The target is a DUF1033 family protein from Planococcaceae, or possibly one domain of it: MFEIIYMKADYEPWWMFEDWEELIRTRKTFEDMQEATAYLNGLLEELRSKHQHEKTKKNCFYAFWSEDEKSFCEGCDEDLQLYHGVILMQAGVPTPYDSKGIE

The starting design is a 77-residue helical minibinder: RLIARYLSEFRKLPPEDAFDFARAAINRLLKDRVREFSPELREALREVRDRASRPGDVPAEEFIAWAERRLAPFANQ

Structure prediction before any mutation:
Amino acid sequence: MFEIIYMKADYEPWWMFEDWEELIRTRKTFEDMQEATAYLNGLLEELRSKHQHEKTKKNCFYAFWSEDEKSFCEGCDEDLQLYHGVILMQAGVPTPYDSKGIE
Amino acid sequence: RLIARYLSEFRKLPPEDAFDFARAAINRLLKDRVREFSPELREALREVRDRASRPGDVPAEEFIAWAERRLAPFANQ
């Protein structure tokens, strides 16, 4: 089972900070990877056409943003950049960013 | 507590992600927990965040080491 997550947050989707799932705006579920990929590509093209900046991590996290789309954070004493995030999930499990190496 | 966890995650990252992590994680801490932090801790967090916004000024490894030292006094908070 594949899921395409669209979320909006004041941080990139790959950090997955505590309670990140509360920020999900849309969740689409597919059994077929080809259907999931087609939906993902369409969503990415739409976001790419609307926003001047994008970044991708591990081919499963995507972030899009426009510099003028910010939200004031009183605790931070600063405007935070808002991100449109997309996550490809498999088997209901988010694929968090993971560093590799010998510690 | 929270600071010790932050420092632990910081060490696990590839160096190129250290600046972005510092910004994002500190903003998250301040947004959610600022009332729990002493004025001294708040200033330290803002200093690390401010320096993270200038990634070209120093190598990532130097930034990481400095940030760890700057926050170490607060590790048991």
């Amino acid at each position: 089972m594949f899921e395409i997550i669209y979320m909006k947050a004041d941080y990139e989707p790959w950090w997955m900070f505590e309670d990140w799932e509360e920020l999900i705006r849309t969740r689409k579920t597919f059994e077929d990877m080809q259907e999931a990929t087609a939906y993902l590509n369409g969503l990415l093209e739409e976001l790419r056409s609307k926003h001047q900046h994008e970044k991708t991590k591990k081919n499963c996290f995507y972030a899009f943003w426009s510099e003028d789309e910010k939200s004031f954070c009183e605790g931070c004493d600063e405007d935070l950049q808002l991100y449109h995030g997309v996550i490809l999930m498999q088997a209901g499990v988010p694929t968090p960013y993971d560093s590799k190496g010998i510690e | 507590r929270l600071i010790a966890r932050y420092l632990s995650e910081f060490r696990k990252l590839p160096p190129e992600d250290a600046f972005d992590f510092a910004r994002a994680a500190i903003n998250r801490l301040l947004k959610d927990r600022v009332r729990e932090f002493s004025p001294e801790l708040r200033e330290a967090l803002r200093e690390v965040r401010d320096r993270a916004s200038r990634p070209g000024d120093v190598p990532a490894e130097e930034f990481i080491a400095w940030a760890e030292r700057r926050l170490a006094p607060f590790a048991n908070q």

The site has an aromatic patch, formed by target Y11, W15 and F17, among the acidic residues D10, E12, E18 and D19. A second stretch of the target contributes C73, G75, C76, E78, L80 and Y83, while K55 and K57 supply positive charge. All structures and binding effects here are predicted from modelled interfaces, and none is measured.

The binder lays helix 2 across this surface. Its F21, A24, A25 and R28 cover the aromatic patch, and its N27, L30, K31 and V34 meet the stretch from target C73 to L80. Each design modifies the incumbent, the best design so far, and its changes carry forward only if it takes that place.

Design 1 is K12R/D17F/A24P. Binder K12, in helix 1, has no lasting target contact, D17 pairs with target K57, and A24 rests on target W15 and F17. The result is an equivalent predicted binder, so the start remains the incumbent. R12 stays free, the new phenylalanine only grazes K57, and P24 keeps alanine's contacts. Binder D20 moves from target K55 to W15, and R23 from target E12 to E78. Proline may be compact enough for this spot, though gains and losses could be cancelling.

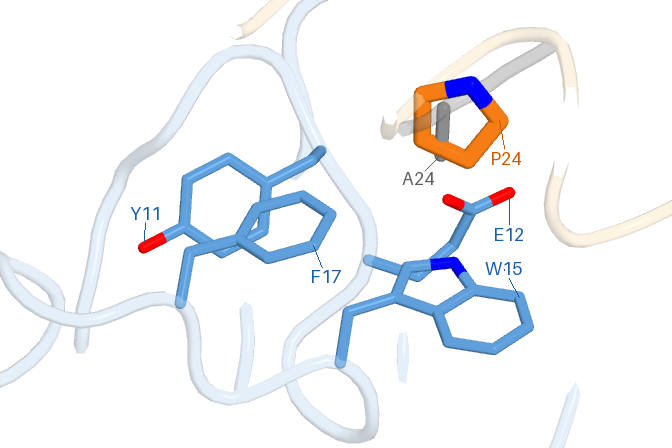
A24P beside target Y11, E12, W15 and F17, with the old side chain in gray, the new one in orange and target residues in blue. These views use one predicted model apiece and draw its polar contacts as dashes; the text goes by what most predictions agree on, which may be fewer bonds.

Design 2 makes the change R49K in helix 3, where the arginine forms a salt bridge with target E78 and a hydrogen bond to the backbone of target C76. It is neither a better nor a poorer predicted binder. Lysine keeps the salt bridge and gives up the hydrogen bond, which suggests that charge is what matters most here.

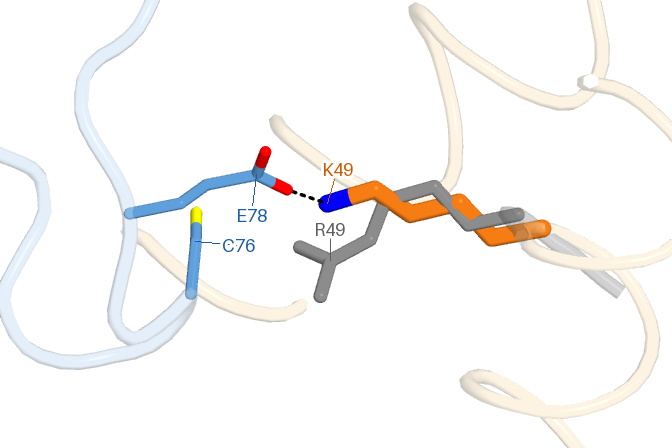
R49K with target C76 and E78.

Design 3, A24Y, replaces the alanine lying against target W15 and F17. This is a far poorer predicted binder. The tyrosine touches target Y11, E12, W15, F17 and Y83, hydrogen bonding to E12 and Y83, but the salt bridges from binder D20 to target K55 and from R23 to target E12 disappear. For all its new contacts, the ring probably takes up too much room for helix 2 to sit as it did.

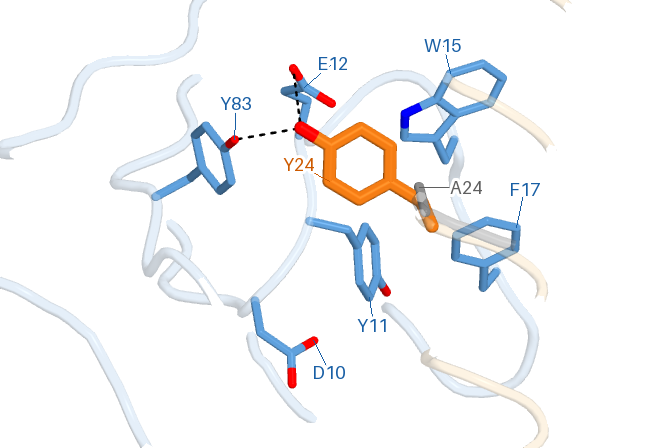
A24Y among target D10, Y11, E12, W15, F17 and Y83.

In design 4, F21I changes a helix 2 residue that leans on target W15. A poorer predicted binder results. Isoleucine still reaches W15, so no lost partner explains the drop. A flat aromatic ring may simply fit the tryptophan better than a branched aliphatic chain does.

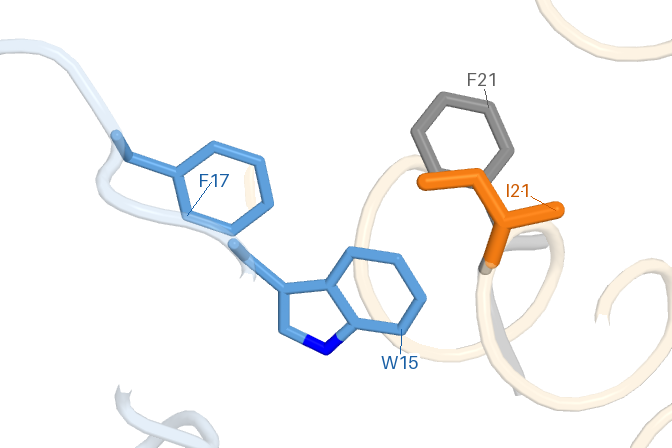
F21I next to target W15 and F17.

Design 5 combines A24Y/N27I/L30I along helix 2. In the incumbent, A24 contacts target W15 and F17, N27 contacts target C76 and L80, and L30 also meets C76. The combination is a much poorer predicted binder. It cannot be placed reliably on the target, so its contacts are unknown. A24Y was damaging alone and could account for this, leaving the isoleucines unjudged.

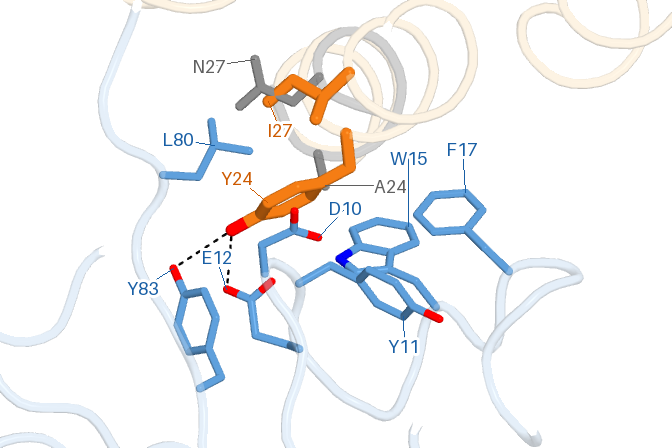
A24Y and N27I with target D10, Y11, E12, W15, F17, L80 and Y83.

Design 6 is D32L/R46L/S53R. Binder D32 in helix 2 and S53 in helix 3 have no regular partner on the target, while R46, also in helix 3, just brushes target G75. This is a better predicted binder and becomes the incumbent. Neither leucine engages the target, but R53 joins R49 in pairing with target E78, and binder R28 gains a salt bridge to target D19. The added charge pairing is a plausible cause, as is removing an aspartate from a binder facing an acidic site, but the changes are not separated.

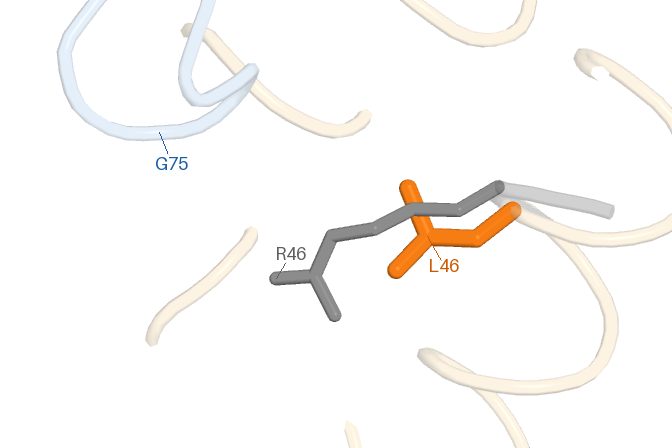
R46L near target G75.

Design 7 reverses a charge in helix 1 with E9R, at a glutamate that makes no sustained target contact. It proves a better predicted binder and takes over as incumbent. R9 hydrogen bonds to the backbone of target W15, although binder D20 loses its salt bridge to target K55. Arginine likely helps by tying helix 1 to the edge of the aromatic patch, with a charge that suits the surrounding acids.

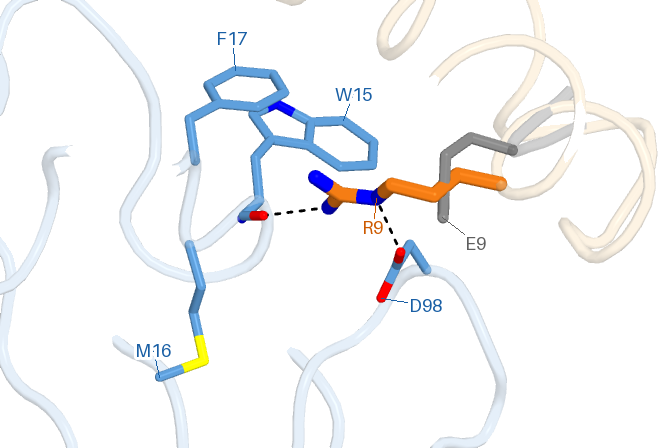
E9R with target W15, M16, F17 and D98.

Design 8 introduces R33Y at a helix 2 position that holds no steady contact with the target. The predicted binder is poorer. Tyrosine finds no partner either, so the contacts do not explain the result, though losing positive charge near an acidic surface may contribute.

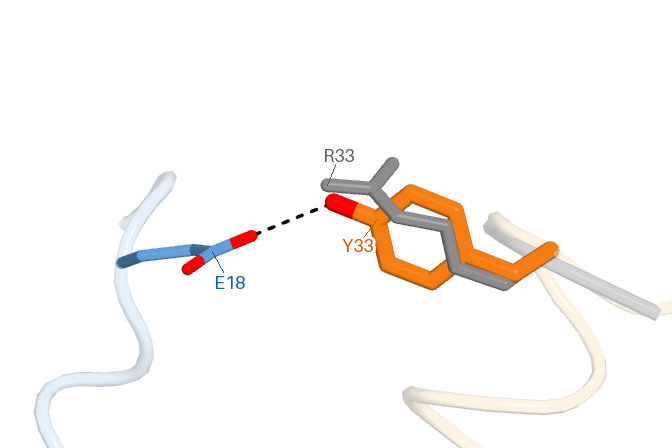
R33Y beside target E18.

Design 9 is K12A/A25G/R53S. Binder K12 is unengaged, A25 sits against target F17, and R53 pairs with target E78. Together the changes give a poorer predicted binder. A12 and S53 have no target partner, G25 scarcely reaches F17, and binder Y6 loses its own contact with that ring. Either the missing salt bridge or the thinner packing around F17 could be responsible.

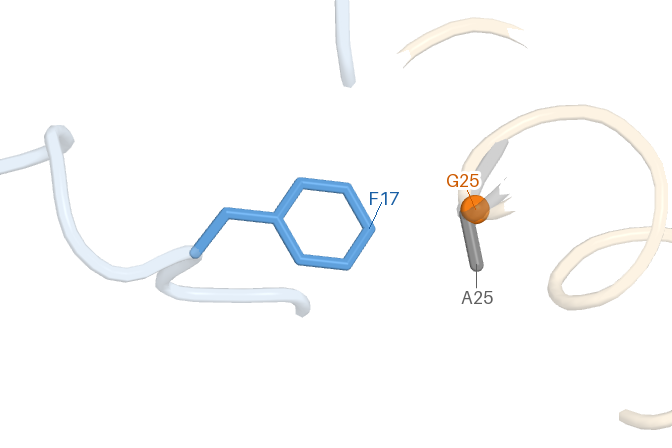
A25G next to target F17.

Design 10, R49Y, replaces the arginine that holds target E78 and the C76 backbone. It comes out a poorer predicted binder. Tyrosine lies against E78 and hydrogen bonds to it, but the salt bridge and backbone bond are gone, as is a hydrogen bond from binder N27 to E78. Since lysine was tolerated, the lost charge is the likely cost.

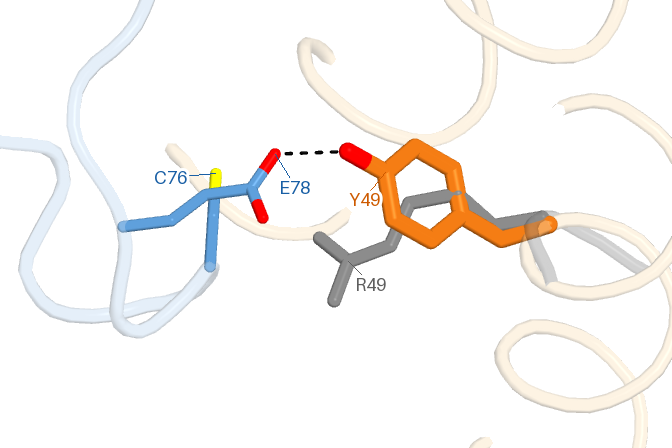
R49Y with target C76 and E78.

In design 11, R9Y changes the helix 1 residue bonded to the backbone of target W15. The outcome is a far poorer predicted binder. Tyrosine presses against W15 without that bond, and the binder shifts on the target. Its A24 leaves W15 and its V34 leaves target G75, while its R70 reaches target C76 and E78. Arginine at position 9 seems to provide a polar anchor that an aromatic ring cannot, and the ring may itself encourage a less favorable placement.

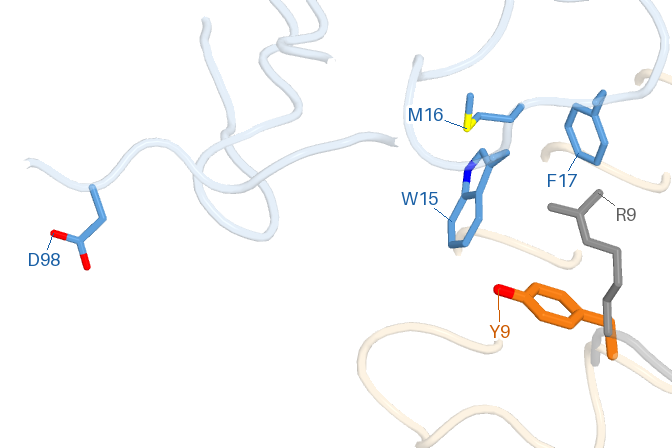
R9Y with target W15, M16, F17 and D98.

Design 12 is L2P/A25G/R28Q. Binder L2 grazes target E18, A25 contacts target F17, and R28 lies across target Y11 and F17 while pairing with D10 and D19. This yields a better predicted binder and a new incumbent. P2 is clear of the target and G25 only skims F17. Q28 preserves the packing on Y11 and F17 and hydrogen bonds to D19, while binder D20 settles against target W15 and K31 against target D10. Glutamine may cover the aromatics while leaving K31 more room, but no single change can be credited.

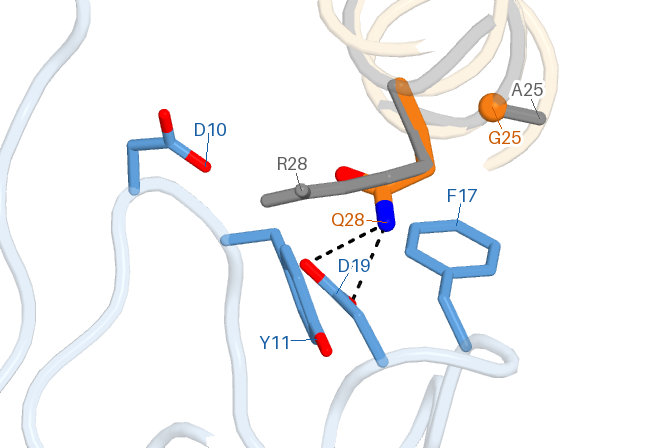
R28Q and A25G among target D10, Y11, F17 and D19.

Design 13 brings R9H/R23N/A24I. In the incumbent, R9 both touches target W15 and bonds to its backbone, R23 pairs with target E12, and A24 meets target W15 and F17. The design is a poorer predicted binder. H9 and N23 both lose hold of the target, whereas I24 keeps alanine's partners and adds target Y11. The shorter replacements probably cannot span the gaps that the arginines did, and bulk at position 24 may add to the cost.

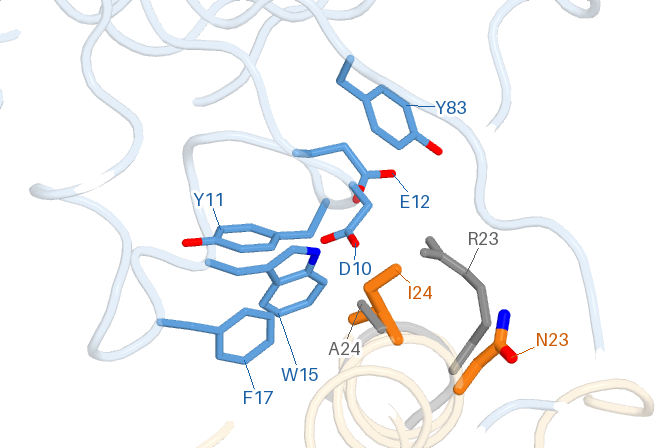
A24I and R23N with target D10, Y11, E12, W15, F17 and Y83.

Design 14 is R23H/L30T/R49W. Binder R23 pairs with target E12, L30 rests on target C76, and R49 engages target E78 and the C76 backbone. What emerges is a much poorer predicted binder. T30 touches G75 and C76, but H23 and W49 have no stable partners, and binder R70 takes over the contacts of R49. Binder D20 and A24 also come away from target W15, and V34 from G75. Removing both arginines plausibly loosens helix 2, though the share of each change is unknown.

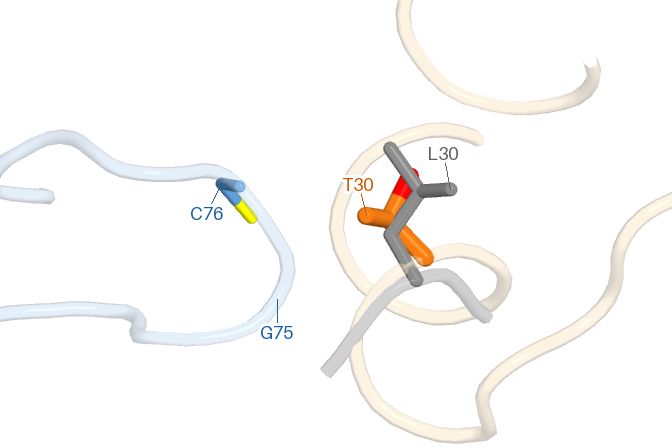
L30T beside target G75 and C76.

Design 15 carries Q28R/V34L/R53S. Binder Q28 covers target Y11 and F17 and bonds to D19, V34 sits on target G75, and R53 pairs with target E78. It is a poorer predicted binder than the incumbent. R28 regains its salt bridges to target D10 and D19, and L34 still meets G75, but S53 lets go of E78. Binder R23 switches from target E12 to E78, and K31 loses its packing on D10. R53S is shared with design 9, which points toward a useful role for that arginine without isolating it.

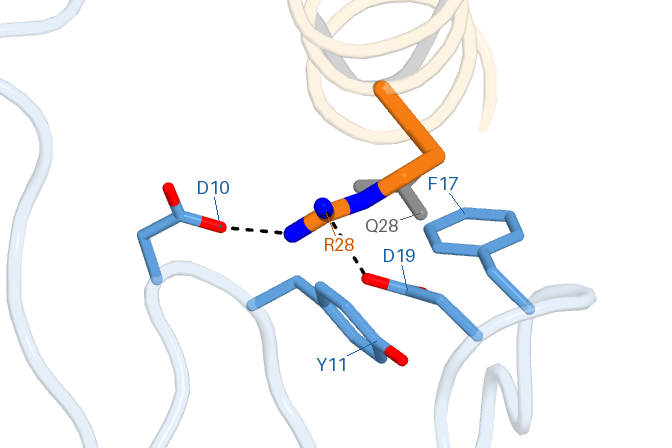
Q28R among target D10, Y11, F17 and D19.

Design 16 is R33Y/R49K/R51A. In this incumbent R33 forms a salt bridge with target E18, R49 holds target E78 and the C76 backbone, and R51 in helix 3 is unengaged. As a predicted binder it is about level with the incumbent, which stays. Y33 hydrogen bonds to E18, K49 keeps the E78 salt bridge, A51 remains free, and binder L32 now touches E18. These contacts with E18 might explain why R33Y is tolerated here and was not in design 8, though the background and accompanying changes also differ.

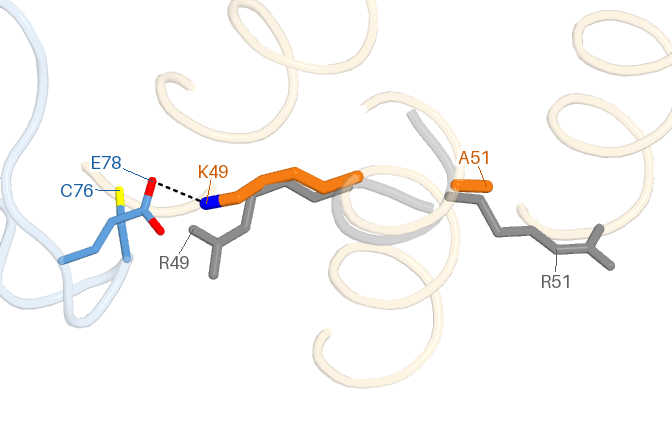
R49K and R51A with target C76 and E78.

Design 17, E36R/V58I/I64V, changes residues in helix 2, a loop and helix 4, none in lasting contact with the target. It is a comparable predicted binder and is not carried forward. The new side chains also stay off the target, presumably why they matter so little.

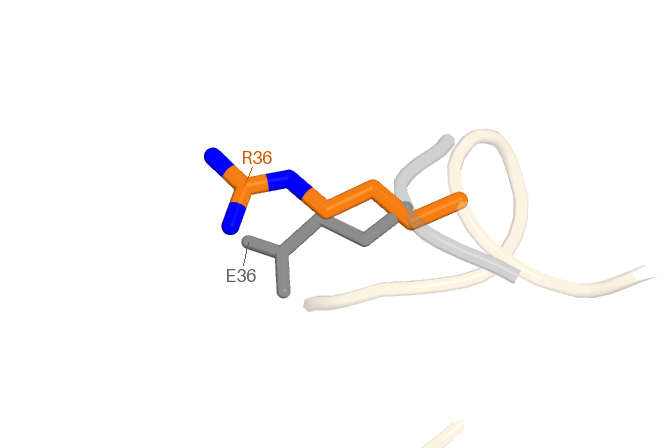
E36R, with no target residue close enough to be drawn.

Design 18 makes the change R11A, at a helix 1 arginine with no target partner. The predicted binder is essentially as good as before, and the incumbent stands. Alanine makes no contact either, suggesting that positive charge is not equally useful everywhere on the binder.

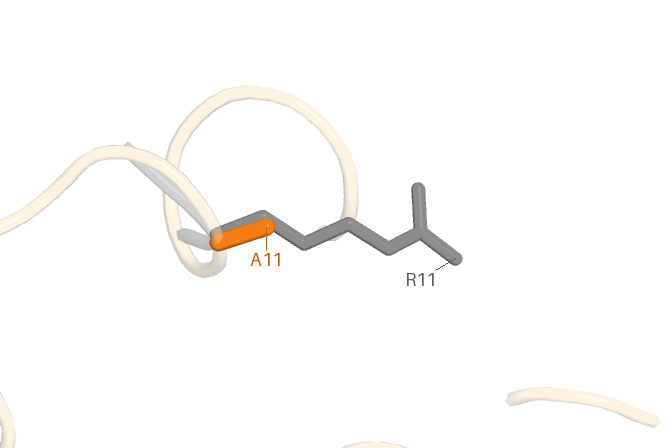
R11A, with no target residue near enough to show.

The best overall is design 12, a far better predicted binder than the start, with a confidently modelled interface. It carries D32L/R46L/S53R, E9R and L2P/A25G/R28Q: RPIARYLSRFRKLPPEDAFDFARAGINQLLKLRVREFSPELREALLEVRDRARRPGDVPAEEFIAWAERRLAPFANQ

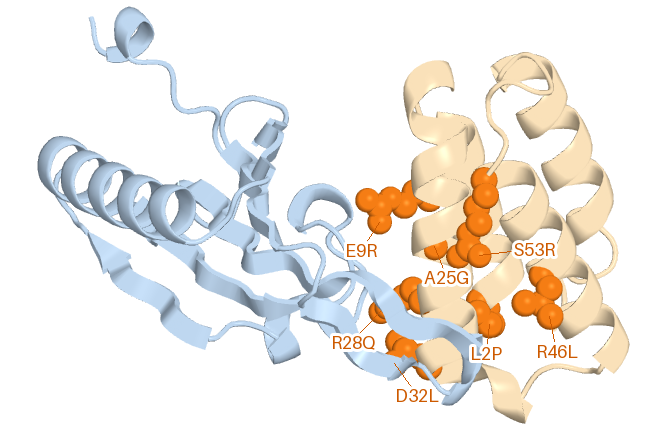
The whole final complex, with the target in pale blue, the binder in pale orange and side chains that differ from the start as orange spheres.

The predictions favor a binder whose helix 2 fits closely over target Y11, W15 and F17. That means an aromatic ring at binder position 21, a compact residue at 24, and a side chain at 28, such as glutamine, that can lie on the rings while bonding to target D19. Farther along, binder N27, L30, K31 and V34 cover target C73, G75, C76 and L80, although their individual preferences are not isolated.

Around this core, the predictions favor long, positively charged side chains with specific partners. These are arginine at 9 for the backbone of target W15, and arginine or lysine at 49 for target E78, probably supported by R53 on E78 and R23 on E12. Binder R5 and R33 also pair with target E18, K31 with target D10 and D19, and the acidic D17 with target K57. The things to avoid are a large ring at 24, isoleucine at 21, and aromatic replacements at 9 or 49. Additional contacts do not by themselves improve predicted binding, particularly when they displace salt bridges or move helix 2 off the aromatic patch.